Biochemist: The target is a DUF7684 domain-containing protein from Bacteroidota, possibly just one domain of it.

Target sequence: MKSIGTYQSRQVFWFDYQQFDLNQLPKKDWLCLATSDIDPNDQKYERFVRHSIETGILEFKGHGKFGEKLHDIFDEIMTQMEVVENHQPVSVMTTWHNDESLADTFWQCFFATCLPETADLDNISIICTDLTGANSSYELKLILERFEDGWIPD

Starting minibinder, 90 residues: QDLLDRLEEFFKEFFGPSGDPPEQRFLSQFARQFPLLLEAHPKVGTPKALKRFVDSFKKFAENHGDFDFSDVSDEDFDDLLDLLKEYLDQ

Computed backbone of the complex, before any changes:
Amino acid sequence: MKSIGTYQSRQVFWFDYQQFDLNQLPKKDWLCLATSDIDPNDQKYERFVRHSIETGILEFKGHGKFGEKLHDIFDEIMTQMEVVENHQPVSVMTTWHNDESLADTFWQCFFATCLPETADLDNISIICTDLTGANSSYELKLILERFEDGWIPD
Amino acid sequence: QDLLDRLEEFFKEFFGPSGDPPEQRFLSQFARQFPLLLEAHPKVGTPKALKRFVDSFKKFAENHGDFDFSDVSDEDFDDLLDLLKEYLDQ
Repeated sequence: MKSIGTYQSRQVFWFDYQQFDLNQLPKKDWLCLATSDIDPNDQKYERFVRHSIETGILEFKGHGKFGEKLHDIFDEIMTQMEVVENHQPVSVMTTWHNDESLADTFWQCFFATCLPETADLDNISIICTDLTGANSSYELKLILERFEDGWIPD
Repeated sequence: QDLLDRLEEFFKEFFGPSGDPPEQRFLSQFARQFPLLLEAHPKVGTPKALKRFVDSFKKFAENHGDFDFSDVSDEDFDDLLDLLKEYLDQ
């Protein structure tokens, strides 16, 4: 995964959804900002969600035109894993952000999260991705630099 | 600590004395993230930054499927904003 930077003690990485190398994802203490302007109801997204749950994702923020659907499918898979497949329960906080700029949702990854009490706030990884295969890593890097200068998204 | 106690009193009317785990976790995270906001925005007395912080948690509460904050009015969030402003003036 490509490093975007570190801000507020959280390390930010870009996950290349076209390459789709799930072994690059963190194995604990991470949250995800996922953007999709395409319908995510497919097997590829299901594999992403299942892997995320198995590797200790703490929070998922669905963004873009299909942000709510990203959220809903995540919750459905989590429920299916627990209820039908007898997976141990997981506590993943999920939210949706359809009508927000990328900068707004990204800002919330630092200041509006709901992590478990056991989370080490000083060692959180933020994984950003776009299901269309678009690469927003440079845009996010510029936004992060503005956050460092005290900018508040509109 | 003092801010956490005041936040607990503010939210007690909506969640009861101890609240359910998701609501209690939300409250704890709100209190834990406020110092981070202050560090990132040293002049949080700027109305925009503080209002954005409160609005973001209001949106989190509204866009989360596990519990319902519909009993929390816009006036209640305005009162929360006033509480945070008062804390900053100390």

Where does the binder sit?

Structural biologist: Its second and third helices cover the target's helical W107 and F111, the loop from A112 to P116, a strand around M93, and the tail around I152. Every structure here, and every gain, loss or lack of change, is computed rather than measured. Each variant builds on the baseline, the best design so far, and is compared with it.

Biochemist: Take Q29->R + R52->Q in the binder. What do the original residues touch?

Structural biologist: Q29, on helix 2, lies against target C114 and L115 and hydrogen-bonds to the L115 backbone. R52, on helix 3, forms a salt bridge with target D104, rests on W107 and I152, and bonds to the P153 backbone. The variant is a far poorer predicted binder, with no reliable placement on the target. Arginine may crowd the loop, while glutamine cannot pair charges with D104. The baseline stays.

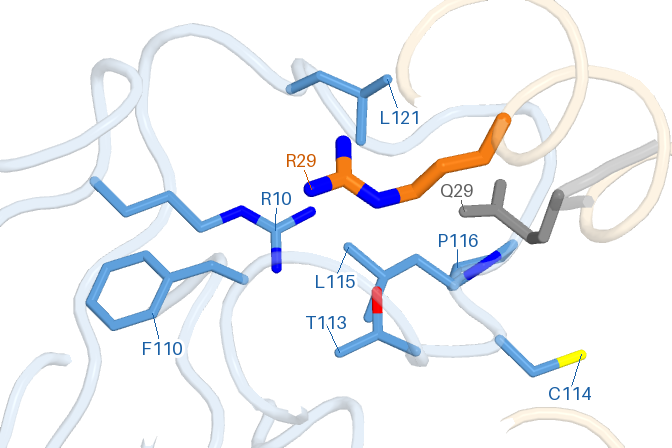
Q29->R near target T113, C114 and L115, overlaid on the earlier pose, with the old side chain gray, the new one orange and target residues blue. Each close-up shows one of several predicted models, with close polar atoms joined by dashes; the description keeps to bonds found in a majority of the models.

Biochemist: What about Q29->N + L37->V?

Structural biologist: Q29 meets that same loop, and L37, further along helix 2, touches target W107 and F111. The pair is predicted to boost binding and becomes the baseline. N29 keeps the L115 bond and adds contact with T113, while V37 retains both aromatic partners. Binder L36 now reaches F111, and R25 bonds to the L115 backbone. Shorter side chains may let the helix settle closer, though neither substitution can be credited alone.

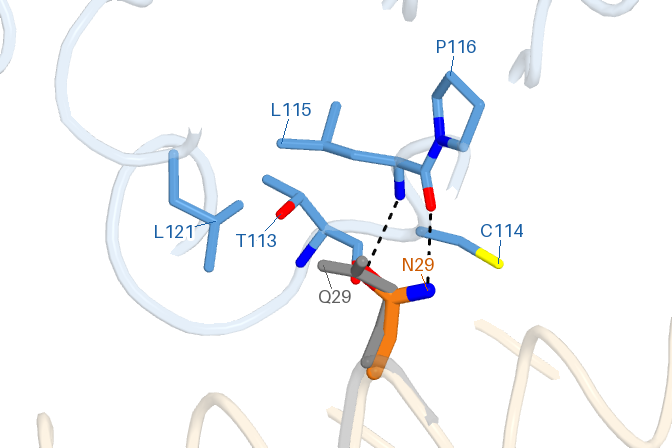
Q29->N beside target T113, C114 and L115.

Biochemist: And Q33->I + V37->L?

Structural biologist: Q33, in helix 2, contacts target F111, A112 and T113, hydrogen-bonding to the backbones of the last two and to the T113 side chain. V37 sits on W107 and F111. This is a poorer predicted binder. I33 still touches F111 and T113, but its hydrocarbon side chain cannot hydrogen-bond, a likely cost. L37 keeps the aromatic contacts, yet binder L36 loses F111 and N29 loses T113.

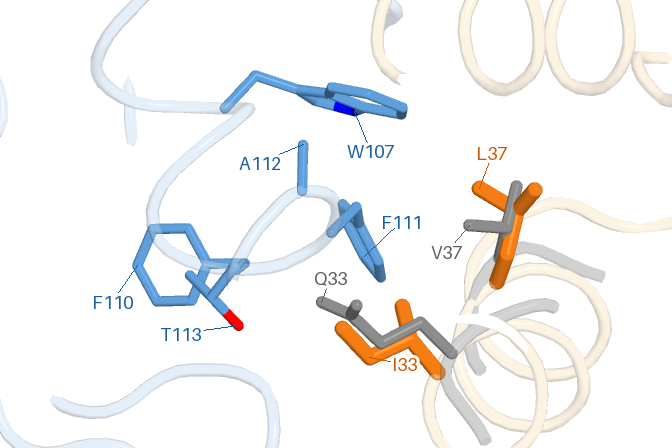
Q33->I + V37->L with target W107, F111, A112 and T113.

Biochemist: How does L7->V + Q33->N fare?

Structural biologist: L7, in helix 1, has no lasting target contact, while Q33 makes those loop bonds. The substitutions are predicted to diminish binding. V7 stays off the target, and N33 keeps only F111 contact and the T113 backbone bond, despite new contacts elsewhere with target E117. Asparagine has the same amide as glutamine but probably too little reach.

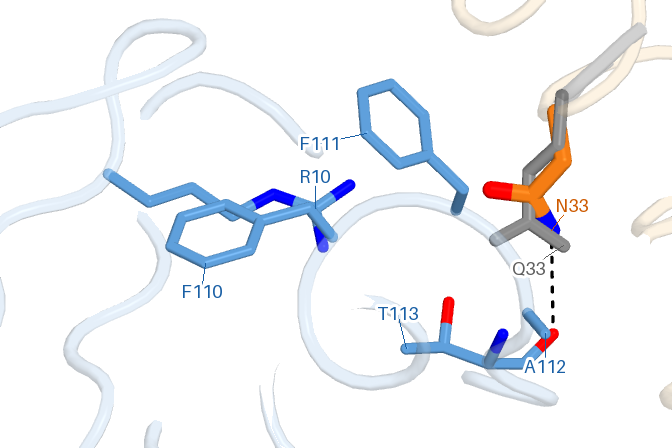
Q33->N near target F111, A112 and T113.

Biochemist: What happens with R25->D + F53->Y?

Structural biologist: R25, on helix 2, bonds to target S91 and the C114 and L115 backbones, and lies across M93, C114, L115 and P116. F53, on helix 3, only grazes W107 and F111. Together they are predicted to diminish binding sharply. D25 makes no persistent contact, and Y53 remains marginal. Aspartate lacks arginine's length and hydrogen-bond donors, which probably explains much of the loss.

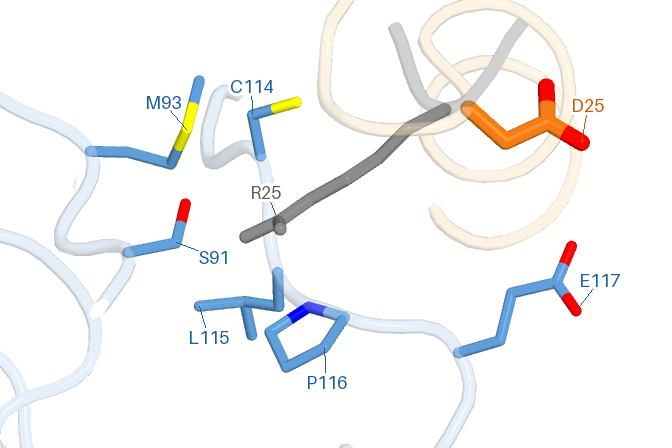
R25->D with target S91, M93, C114, L115 and P116.

Biochemist: Suppose we take F26->D + Q33->W.

Structural biologist: F26, in helix 2, rests on target C114, and Q33 bonds to A112 and T113. The result is a much poorer predicted binder, without a dependable pose. Aspartate puts charge at a nonpolar contact, and tryptophan is probably too bulky to stand in for the amide.

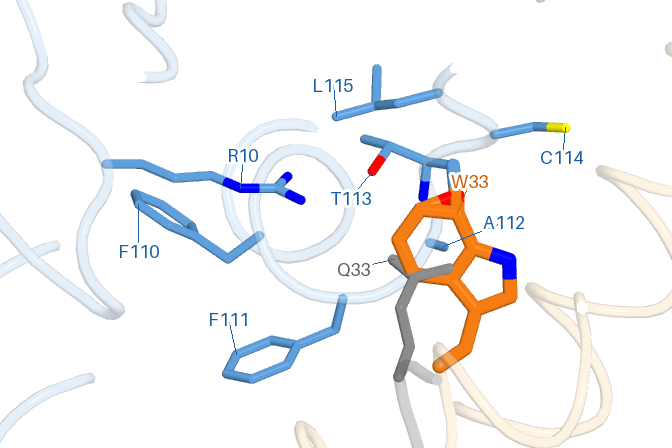
Q33->W near target F111, A112 and T113.

Biochemist: What of A40->I + A49->S?

Structural biologist: A40, on helix 2, touches target F111, and A49, on helix 3, just brushes I152. This pair is predicted to diminish binding greatly, and the model cannot settle on a complex. Isoleucine may not fit where a methyl group does, and serine could weaken helix 3, since it favors helices less than alanine.

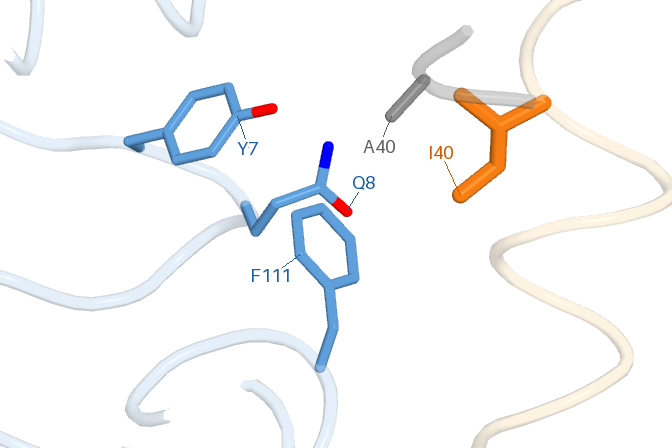
A40->I near target Y7, Q8 and F111, overlaid on the earlier pose.

Biochemist: How about Q33->R + R52->E?

Structural biologist: Q33 bonds to the target loop, and R52 pairs with D104 while lying on W107 and I152. We get a far poorer predicted binder whose placement is uncertain. Glutamate would face D104 with a like charge, and arginine's side chain cannot accept hydrogen bonds as glutamine's can. Either could contribute.

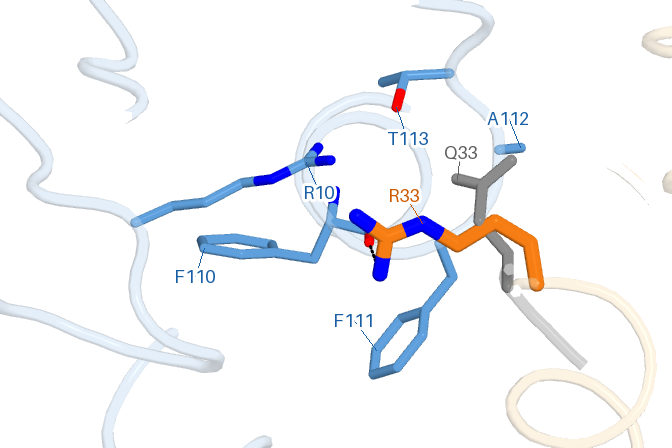
Q33->R near target F111, A112 and T113.

Biochemist: And N29->H + K59->A?

Structural biologist: N29 contacts target T113 through L115 and bonds to the L115 backbone. K59, on helix 3, forms salt bridges with E100 and D104. The variant is predicted to diminish binding severely, leaving no trustworthy pose. A histidine ring may fit the loop badly. Alanine also removes the salt bridges, but this pair cannot tell us whether they matter.

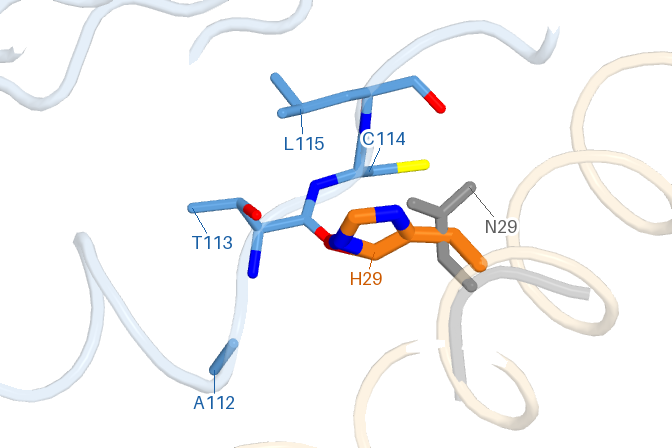
N29->H beside target T113, C114 and L115.

Biochemist: What does L36->E + H64->V do?

Structural biologist: L36, in helix 2, leans on target F111. H64, in the loop after helix 3, touches M93 and bonds to the T94 backbone. It is a much poorer predicted binder, with no convincing docked arrangement. Glutamate would bring charge against an aromatic ring, and valine's side chain offers the strand no hydrogen bond.

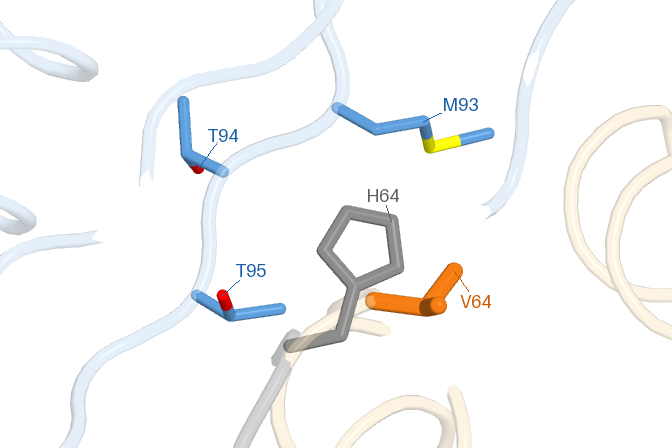
H64->V near target M93, T94 and T95, overlaid on the earlier pose.

Biochemist: Consider F26->L + H41->F.

Structural biologist: F26 touches target C114. H41, in the loop after helix 2, contacts G150 and I152 and hydrogen-bonds to W107 and the G150 backbone. These substitutions are predicted to diminish binding heavily, and no reliable pose emerges. Phenylalanine lacks histidine's ring nitrogens, so those bonds would probably go, and leucine may cover C114 less well.

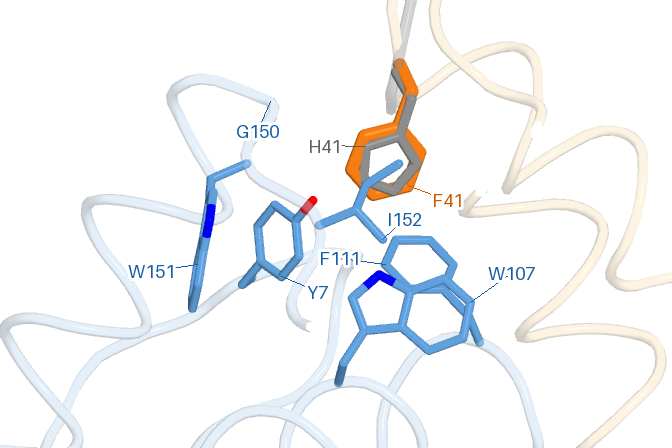
H41->F with target W107, G150 and I152.

Biochemist: What about V37->A + A49->S?

Structural biologist: V37 spans target W107 and F111, while A49 hardly reaches I152. This makes a far poorer predicted binder. A37 touches only F111, S49 stays peripheral, and binder R25 loses its hold on C114 and its L115 backbone bond. Alanine may underfill the space beside W107. However, both variants carrying A49->S fare badly, so serine could share the blame.

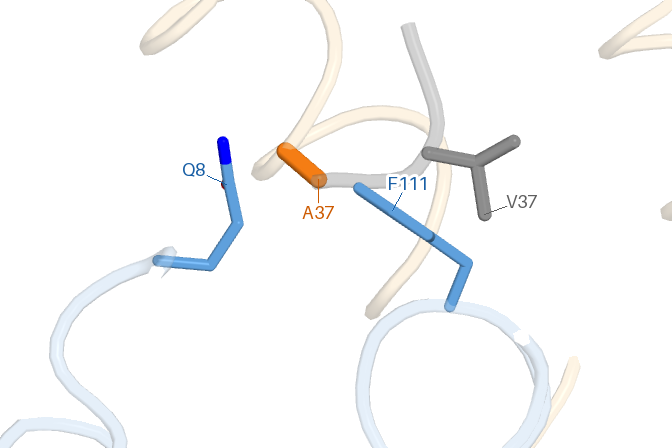
V37->A near target Q8 and F111, with the old binder overlaid on the new pose.

Biochemist: And N29->I + A40->Q?

Structural biologist: N29 bonds to the target's L115 backbone, and A40 sits against F111. The combination is predicted to diminish binding strongly, and its position on the target is unresolved. Isoleucine has no amide to offer the loop. Glutamine at 40, like isoleucine there earlier, may need more room than is available.

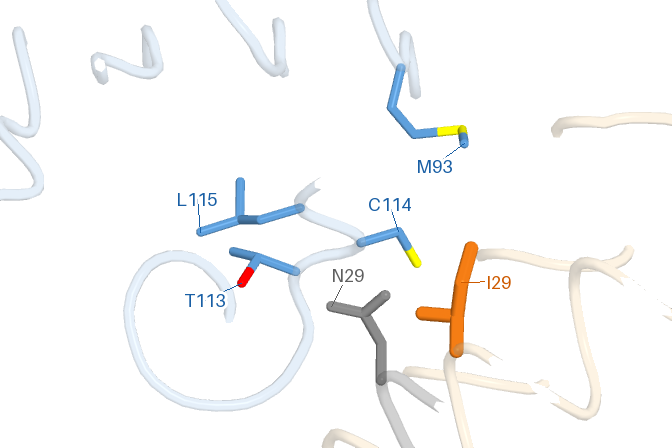
N29->I beside target T113, C114 and L115.

Biochemist: How does R52->K + K59->T compare?

Structural biologist: R52 pairs with target D104 and rests on W107 and I152, while K59 pairs with E100 and D104. This variant is predicted to boost binding greatly and becomes the baseline. K52 keeps arginine's partners and adds packing and a backbone hydrogen bond at P153. T59 only skims H97, E100 and Q108, and binder R25 loses its L115 backbone bond. Lysine's slimmer tip may suit the space between D104 and the tail, although the gain belongs to the pair. The K59 salt bridges appear dispensable here, which casts more suspicion on histidine in N29->H + K59->A.

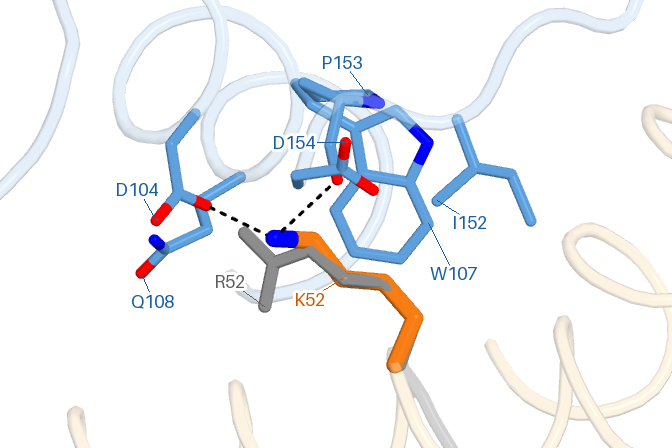
R52->K with target D104, W107, I152 and P153.

Biochemist: From there, what about Q33->N + G65->S?

Structural biologist: Q33 still bonds to target A112 and T113, and G65, in the loop after helix 3, lightly brushes H71 and W96. It is a poorer predicted binder. N33 bonds to T113 but misses the A112 backbone, and S65 remains marginal. Some contacts appear elsewhere, but binder R25 stops packing against M93, C114 and L115. Both N33 variants lose the A112 bond, suggesting that glutamine's length matters.

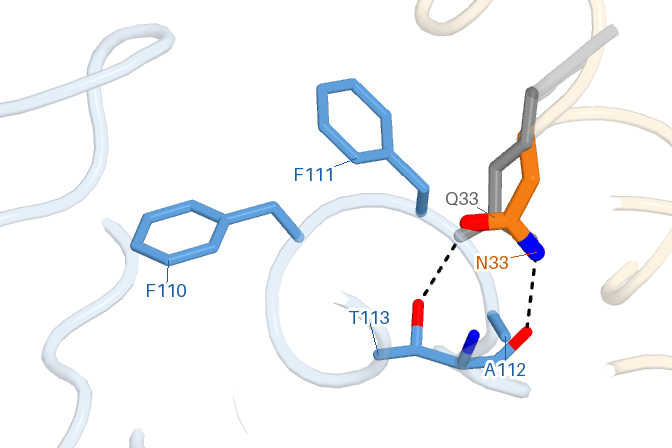
Q33->N near target F111, A112 and T113.

Biochemist: And R25->K + F53->L?

Structural biologist: R25 bonds to target S91 and covers M93, C114, L115 and P116, while F53 is at the fringe of W107 and F111. The pair is predicted to diminish binding by a wide margin. K25 keeps S91, C114 and L115 but loses M93 and P116, and L53 only grazes F111. Binder H64 also loses its T94 bond. Arginine's broad, flat tip probably covers this patch better. Still, both substitutions at 25 come with one at 53, which may support the binder's own core.

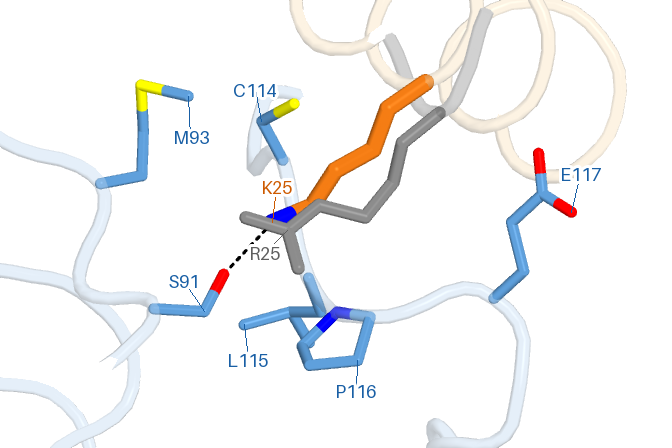
R25->K with target S91, M93, C114, L115 and P116.

Biochemist: Which design is best overall?

Structural biologist: The one carrying Q29->N + L37->V + R52->K + K59->T. It is a far better predicted binder than the start, with a confidently modelled interface.

Final sequence: QDLLDRLEEFFKEFFGPSGDPPEQRFLSNFARQFPLVLEAHPKVGTPKALKKFVDSFKTFAENHGDFDFSDVSDEDFDDLLDLLKEYLDQ

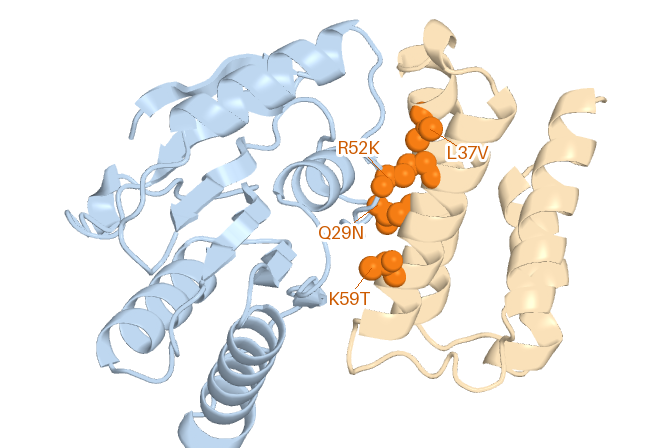
The final complex, with the target pale blue, the binder pale orange and side chains that differ from the start as orange spheres.

Biochemist: So what does this target want from a binder?

Structural biologist: Along the target's A112 to P116 loop, the predictions favor arginine at binder position 25, phenylalanine at 26, a short amide at 29 and the longer glutamine at 33. Around W107 and F111 they favor closely fitted nonpolar residues, L36, V37 and A40, with H41 supplying a hydrogen bond. Position 52 suits a positive charge facing D104, best as lysine alongside T59. Binder F60, N63 and H64 cover the target strand from M93 to W96, though F60 and N63 are never varied.

The predictions argue against bulky or purely nonpolar replacements at 29 and 33, enlarging 40, shrinking 37 to alanine, removing the positive charge at 52, and placing acids at 25, 26 or 36. Because every substitution comes paired with another, each single-position preference remains an inference.